User: What surface does the binder cover on this bacterial nitrogen regulatory protein?

Target: MTISALLSPDRIFIDTDISSKKRLLEFIANTVATQFDLSQVKLYNNLLDRERLGSTGLGKGFAIPHARLADLDITIACFIRLAQPVNFEAPDNQPVDLIFTIIIPENATDEHLEILSSLAKIFSQSEICDAIRKAGSGDEVARIIDLAEQ

Starting binder, a 63-residue minibinder: MSDKKMMKIQAIIMQIIDEEDLFEEASKKFKGGNKKEVKKEIKKFVKILEELLEELIEILEED

Predicted structure:
Amino acid sequence: MTISALLSPDRIFIDTDISSKKRLLEFIANTVATQFDLSQVKLYNNLLDRERLGSTGLGKGFAIPHARLADLDITIACFIRLAQPVNFEAPDNQPVDLIFTIIIPENATDEHLEILSSLAKIFSQSEICDAIRKAGSGDEVARIIDLAEQ
Amino acid sequence: MSDKKMMKIQAIIMQIIDEEDLFEEASKKFKGGNKKEVKKEIKKFVKILEELLEELIEILEED
């Protein structure tokens, strides 16, 4: 329902050392597949397939990788703040260090649009992104996102 | 054009890409399908695109 309700402390990572978009998507797929006993290969391929349609970078260092998954009953979110930004082919040619990933059940089309709209609204606020970049813990990141939804 | 406005535009473009991809998947079932069901899927896709394009136009007209 809300963005903050989608996040679990187990899926908030800060200062992560990953050097490329493909390795980032692989890390996300491994994390989610392990926690939910899903196919890592299928999830990784679906994330890559979506990226090939066009970058999910929104600009100013923020990206929303996403994919649908057939055997999924709930929407899963994963947040990553990278130690070093990576090239994401974003429209402003800026590398990305803030990544909010969503994995959506195949049959949840309406939820998908609402989640993307909410994320764009929150992360288009430079003060929210600045606070997240300065956060000392994943719990602090979660609180910042929760407050931004109000 | 402001960075905030550009991010909103990019989000709508991303949503349009997602909806086209969903429709392409649905269209694979049109062969031999019920004509009423096919029309329903096309109308759903068109309606969603109209709403997204209208939102995009509104953002482009803001100052």

Model: Its first helix lies across target loops around L58, strand residues H66 and R68, and helices carrying R50, L113 and S124. Residues mentioned here from 50 upward are the target's; lower numbers are the binder's. All structures and binding effects are computed, not measured. Each design is compared with the reference, the best so far.

User: Does D18R/E19Q/L22P make the binder stick better? D18 has a salt bridge to target R50 and hydrogen bonds to H66 and H112, E19 touches L113, and L22 touches R68.

Model: No, predicted binding is far worse, with no reliable pose. Arginine could repel R50 and proline could disrupt the helix, but their effects can't be separated.

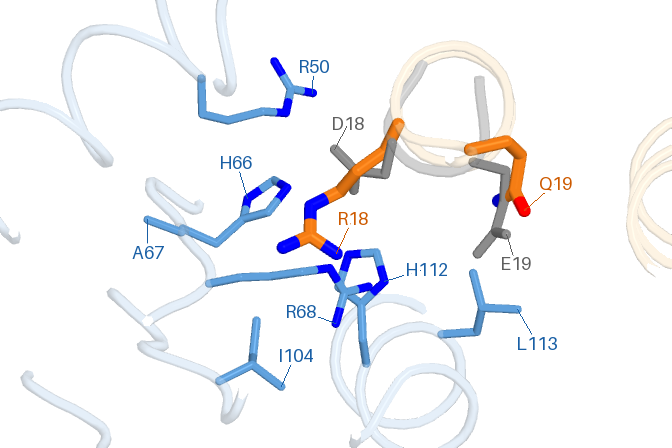
D18R and E19Q overlaid on the reference pose near R50, H66, H112 and L113, with old side chains gray, new ones orange and target residues blue. Dashes in these pictures mark polar contacts in a single prediction; the text goes by what most predictions agree on, which may be fewer bonds.

User: How does D18E/E19D, swapping those same two acids, stack up against the reference?

Model: Far behind in the prediction, with no dependable placement. Both charges are retained, so side-chain length probably matters.

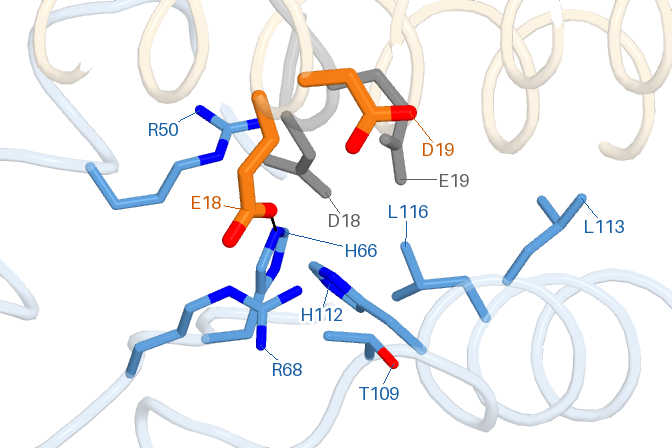
D18E and E19D near target R50, H66, H112 and L113.

User: Is D18E alone, at the R50 salt bridge, worth synthesizing for tighter binding?

Model: No, it is expected to bind far worse. One extra methylene leaves the pose uncertain, suggesting that R50 and the histidines need the carboxylate at aspartate's reach.

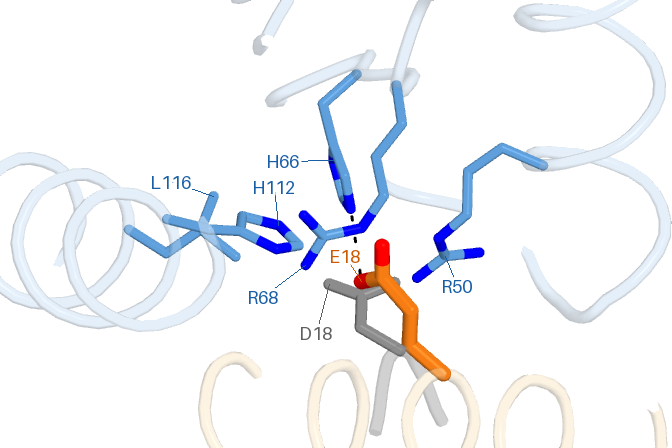
D18E beside target R50, H66 and H112.

User: What does M6K do to affinity? M6 has no lasting target contact.

Model: It raises predicted affinity, making this the new reference. K6 has no lasting contact either, so the contacts don't explain the gain.

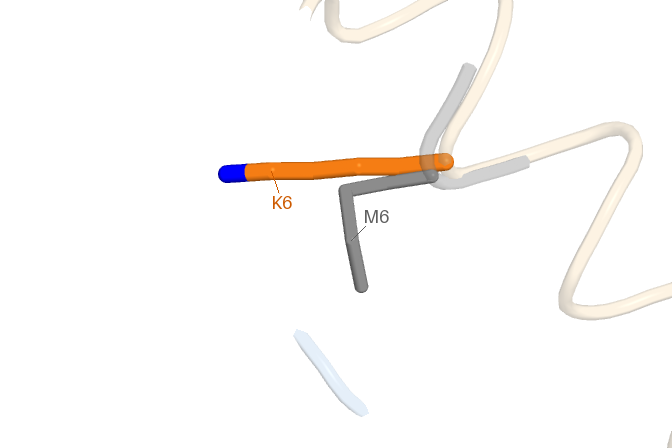
M6K, with no target residue close enough to draw.

User: Is D18V, at the R50 and histidine site, a gain-of-affinity edit?

Model: No, computed affinity falls sharply and no convincing pose emerges. Valine's side chain can form neither the salt bridge nor the hydrogen bonds, which likely explains it.

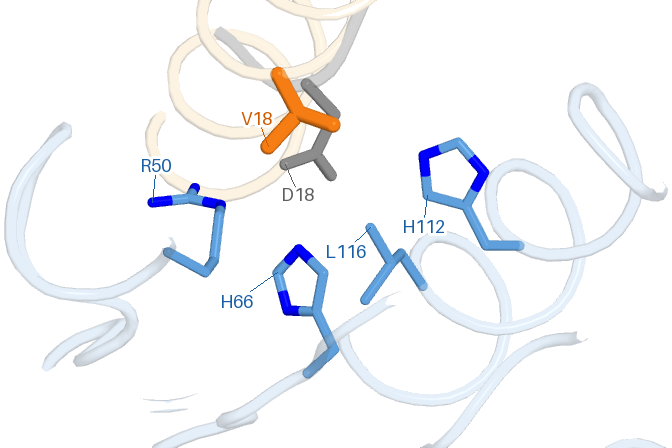
D18V overlaid on the reference pose near target R50, H66 and H112.

User: Does K4R/M7F/E19K improve binding? K4 touches target S124; M7 rests against L58, G59, K60, F62 and S124; E19 touches L113 near the like-charged D110.

Model: No, modelled binding is much worse, with no settled pose. Phenylalanine may crowd its site, though any of the three could be responsible.

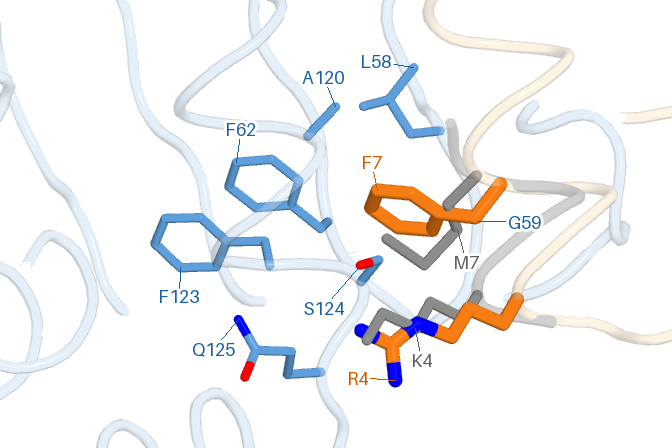
M7F and K4R near target L58, F62 and S124.

User: How does E19D alone compare, shortening the residue against L113?

Model: It is predicted to fall far behind. D19 makes no stable contact, and binder Q15 loses its hydrogen bonds to S117 and the L113 backbone. Glutamate's length may help seat this stretch of helix, despite nearby D110.

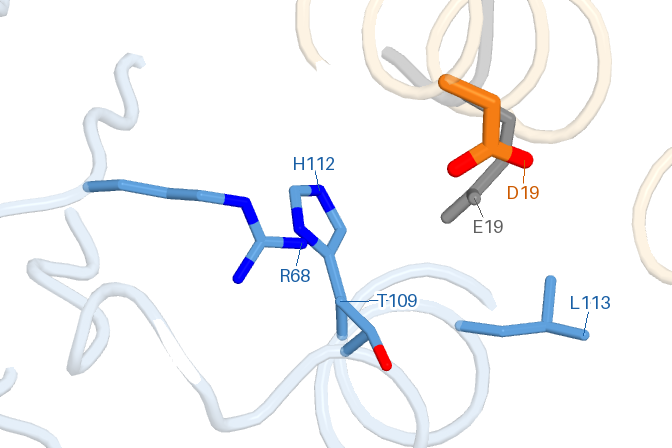
E19D near target T109, H112 and L113.

User: Is K4W/D18Q worth making? It changes the contacts with S124 and with R50 and the histidines.

Model: No, it is expected to bind far worse and has no reliable placement. Losing D18's charge is a plausible cause, but tryptophan may contribute.

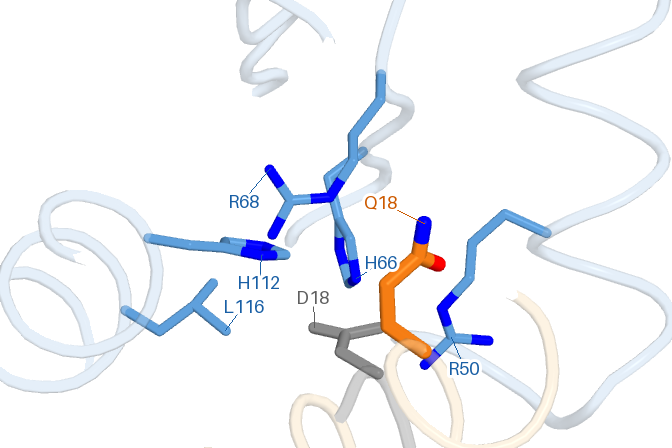
D18Q near target R50, H66 and H112.

User: What does D3A/K4L do to affinity? D3 forms a salt bridge with target K60, and K4 touches S124.

Model: It lowers predicted affinity greatly. L4 still meets S124, but A3 only grazes K60, and binder M7 loses F62. The salt bridge may secure this end of the helix, although neither edit is tested alone.

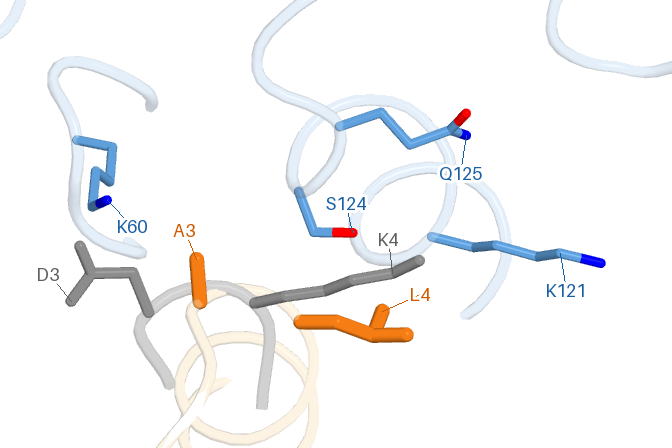
K4L and D3A near target K60 and S124.

User: Is K8R/M14F a gain in affinity? K8 brushes target K121 and S124, while M14 lies against T56, L58, H66 and L116.

Model: No, computed affinity drops steeply, leaving no trustworthy pose. A rigid ring may not fit at 14, or arginine may sit poorly beside K121.

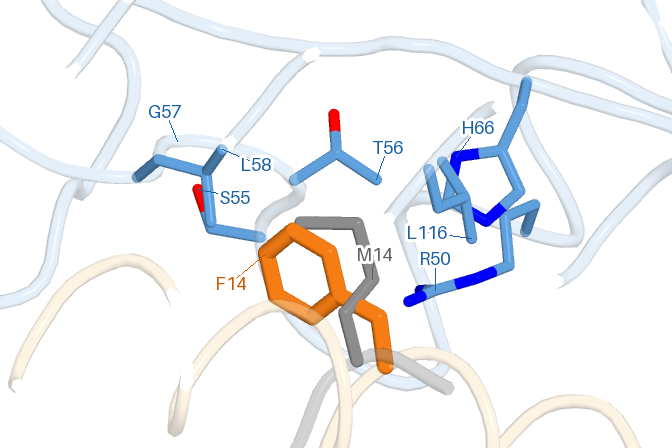
M14F near target T56, L58, H66 and L116.

User: Does Q10E/E19P/L22I make it stick better? Q10 touches target L58 and P91, E19 touches L113, and L22 touches R68 and T109.

Model: No, predicted binding is far worse and the pose is unresolved. Proline within the helix is one suspect, since it removes a backbone hydrogen-bond donor.

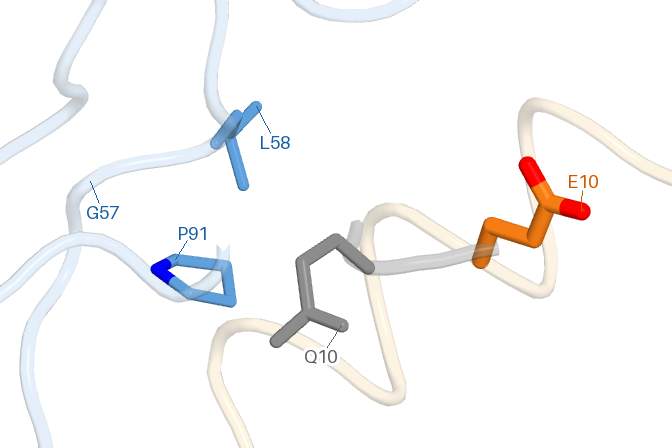
Q10E near target G57, L58 and P91.

User: Where does M7I/E19D/L22K stand? These positions face the L58 loop, L113, and R68 with T109.

Model: Far behind in the modelling, without a credible pose. E19D is damaging alone and may suffice; lysine near R68 could add repulsion.

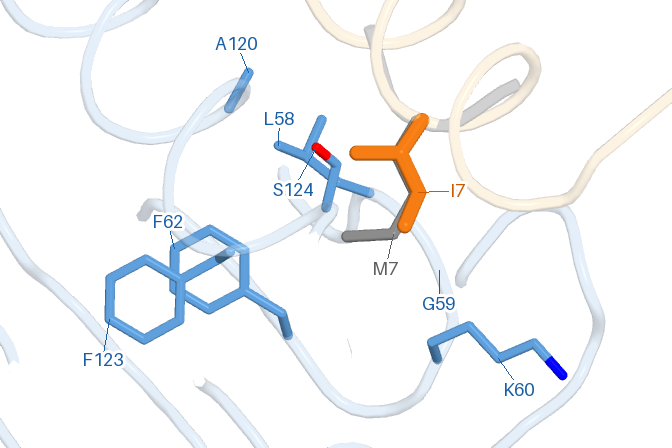
M7I near target L58, K60, F62 and S124.

User: Is M7V/Q10T worth synthesizing? Both original residues touch L58, with M7 also covering G59, K60, F62 and S124.

Model: No, it is predicted to bind worse. T10 keeps L58 and P91, but V7 retains only L58 and S124. Valine may be too small to span this site, though threonine could share the blame.

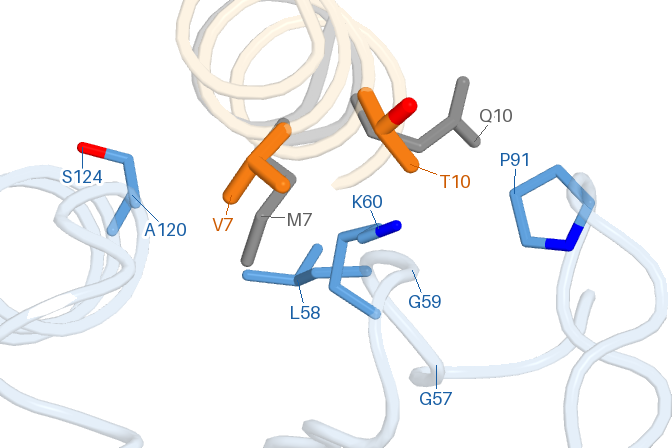
M7V and Q10T near target L58, K60, P91 and S124.

User: What does D18E/L22A/K44F do to affinity? D18 pairs with R50, L22 touches R68 and T109, and K44, on the second helix, has no persistent contact.

Model: Expected affinity falls heavily, with no dependable pose. D18E does that alone, so little can be inferred about the others.

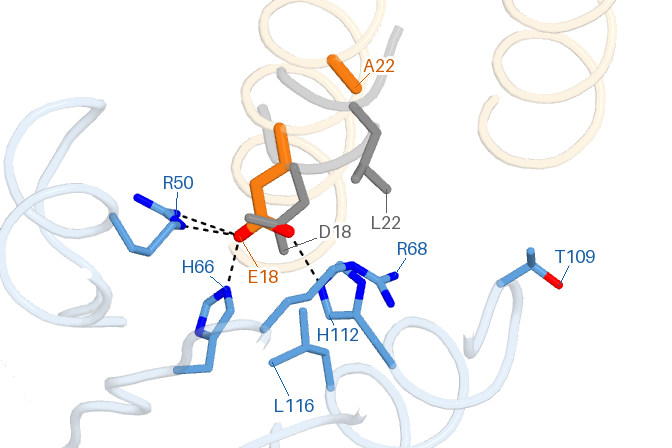
D18E and L22A near target R50, H66, R68 and T109.

User: Is M14P/L22Y/I48V a gain in affinity? M14 contacts T56, L58, H66 and L116, L22 contacts R68 and T109, and I48 skims D110 and L113.

Model: No, predicted affinity is much lower and the placement is uncertain. Proline may distort the middle of the binding helix, but it isn't isolated here.

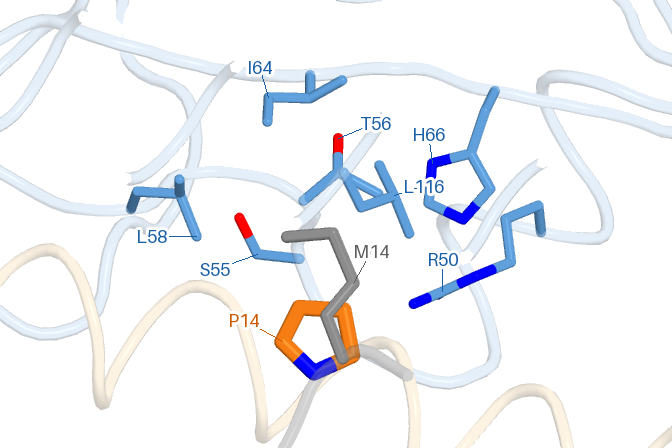
M14P overlaid on the reference pose near target T56, L58, H66 and L116.

User: Does M7I alone, between the L58 loop and S124, improve binding?

Model: No, predicted binding stays roughly level, so the reference stands. I7 keeps L58, K60 and S124 but loses G59 and F62, while binder M14 picks up I64. Isoleucine apparently fills enough of the site.

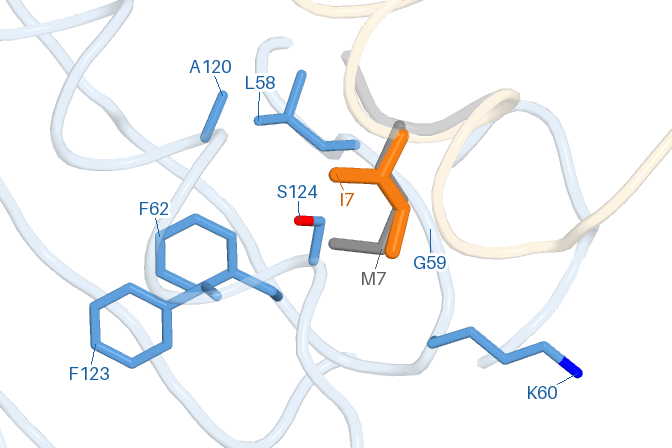
M7I near target L58, K60, F62 and S124.

User: How does M7I/Q10N/A11V stack up? All three original residues touch L58, A11 touching nothing else.

Model: It comes out ahead in the prediction and becomes the reference. I7 contacts L58, K60 and S124. N10 adds a hydrogen bond to the L58 backbone, and V11 extends to L116 and A120. Since M7I alone is neutral, the new bond, the fuller hydrophobic packing or both probably help.

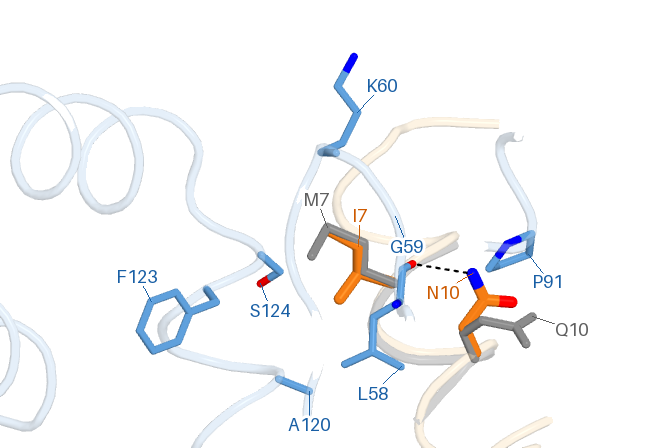
M7I and Q10N near target L58, K60, P91 and S124.

User: Is E19D/K44Q worth making? E19 rests on L113, and K44 now grazes T109.

Model: No, it is expected to bind far worse. Neither new residue holds a target contact, though binder M14 gains I64. As before, aspartate seems too short to reach L113.

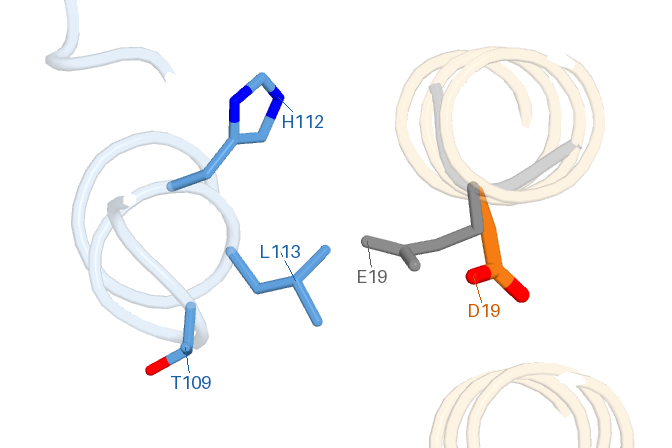
E19D near target T109, H112 and L113.

User: What does K8L/M14V do to affinity? K8 now has no stable contact, and M14 touches T56, L58, H66 and L116.

Model: It raises predicted affinity, so both edits are kept. L8 settles against A120, K121 and S124. V14 gives up methionine's packing but makes a backbone hydrogen bond to R50. Elsewhere, binder I7 gains G59 and I17 gains R50, while Q15 loses L116. Leucine's new packing and a slight reseating of the helix may both contribute.

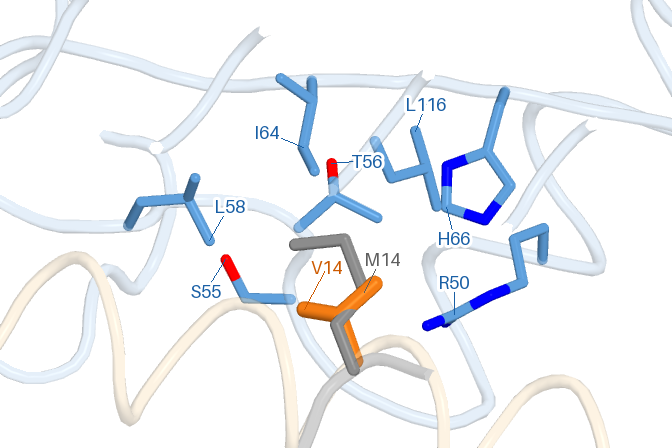
M14V near target R50, T56, L58 and H66.

User: Which design is best overall?

Model: That one, carrying M6K/M7I/K8L/Q10N/A11V/M14V. It is predicted to bind far better than the start, with a confidently modelled interface.

Final binder: MSDKKKILINVIIVQIIDEEDLFEEASKKFKGGNKKEVKKEIKKFVKILEELLEELIEILEED

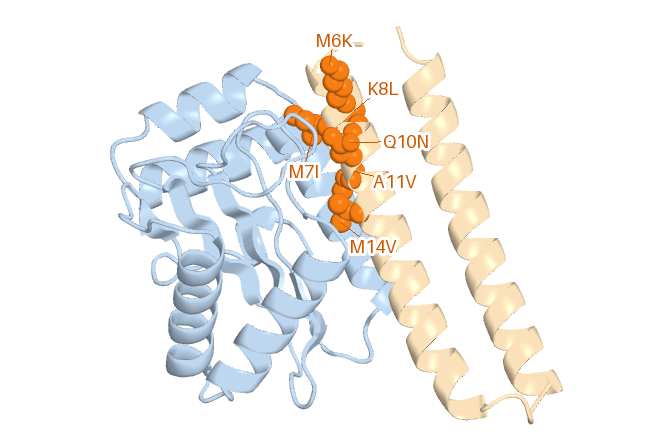
The final complex, with the target pale blue, the binder pale orange and side chains that differ from the start as orange spheres.

User: So what does this target want from a binder?

Model: The predictions favor aspartate at binder position 18, meeting target R50, H66 and H112; even glutamate fares badly. They favor glutamate over aspartate at 19 against L113, with Q15 hydrogen bonding to S117 and the L113 backbone. D3 pairing with K60 also looks worth keeping.

Medium-sized hydrophobic residues at 7, 8 and 11 suit the surface from L58 to A120 and S124. Asparagine at 10 bonds to the L58 backbone, and valine is accommodated at 14, although the gains at 8, 10, 11 and 14 all come from combined edits. Lysine at 6 helps for reasons the contacts don't show.

The predictions argue against replacing D18 or shortening E19. Prolines in the binding helix and aromatic rings at 7 or 14 also look risky, though they appear only alongside other edits.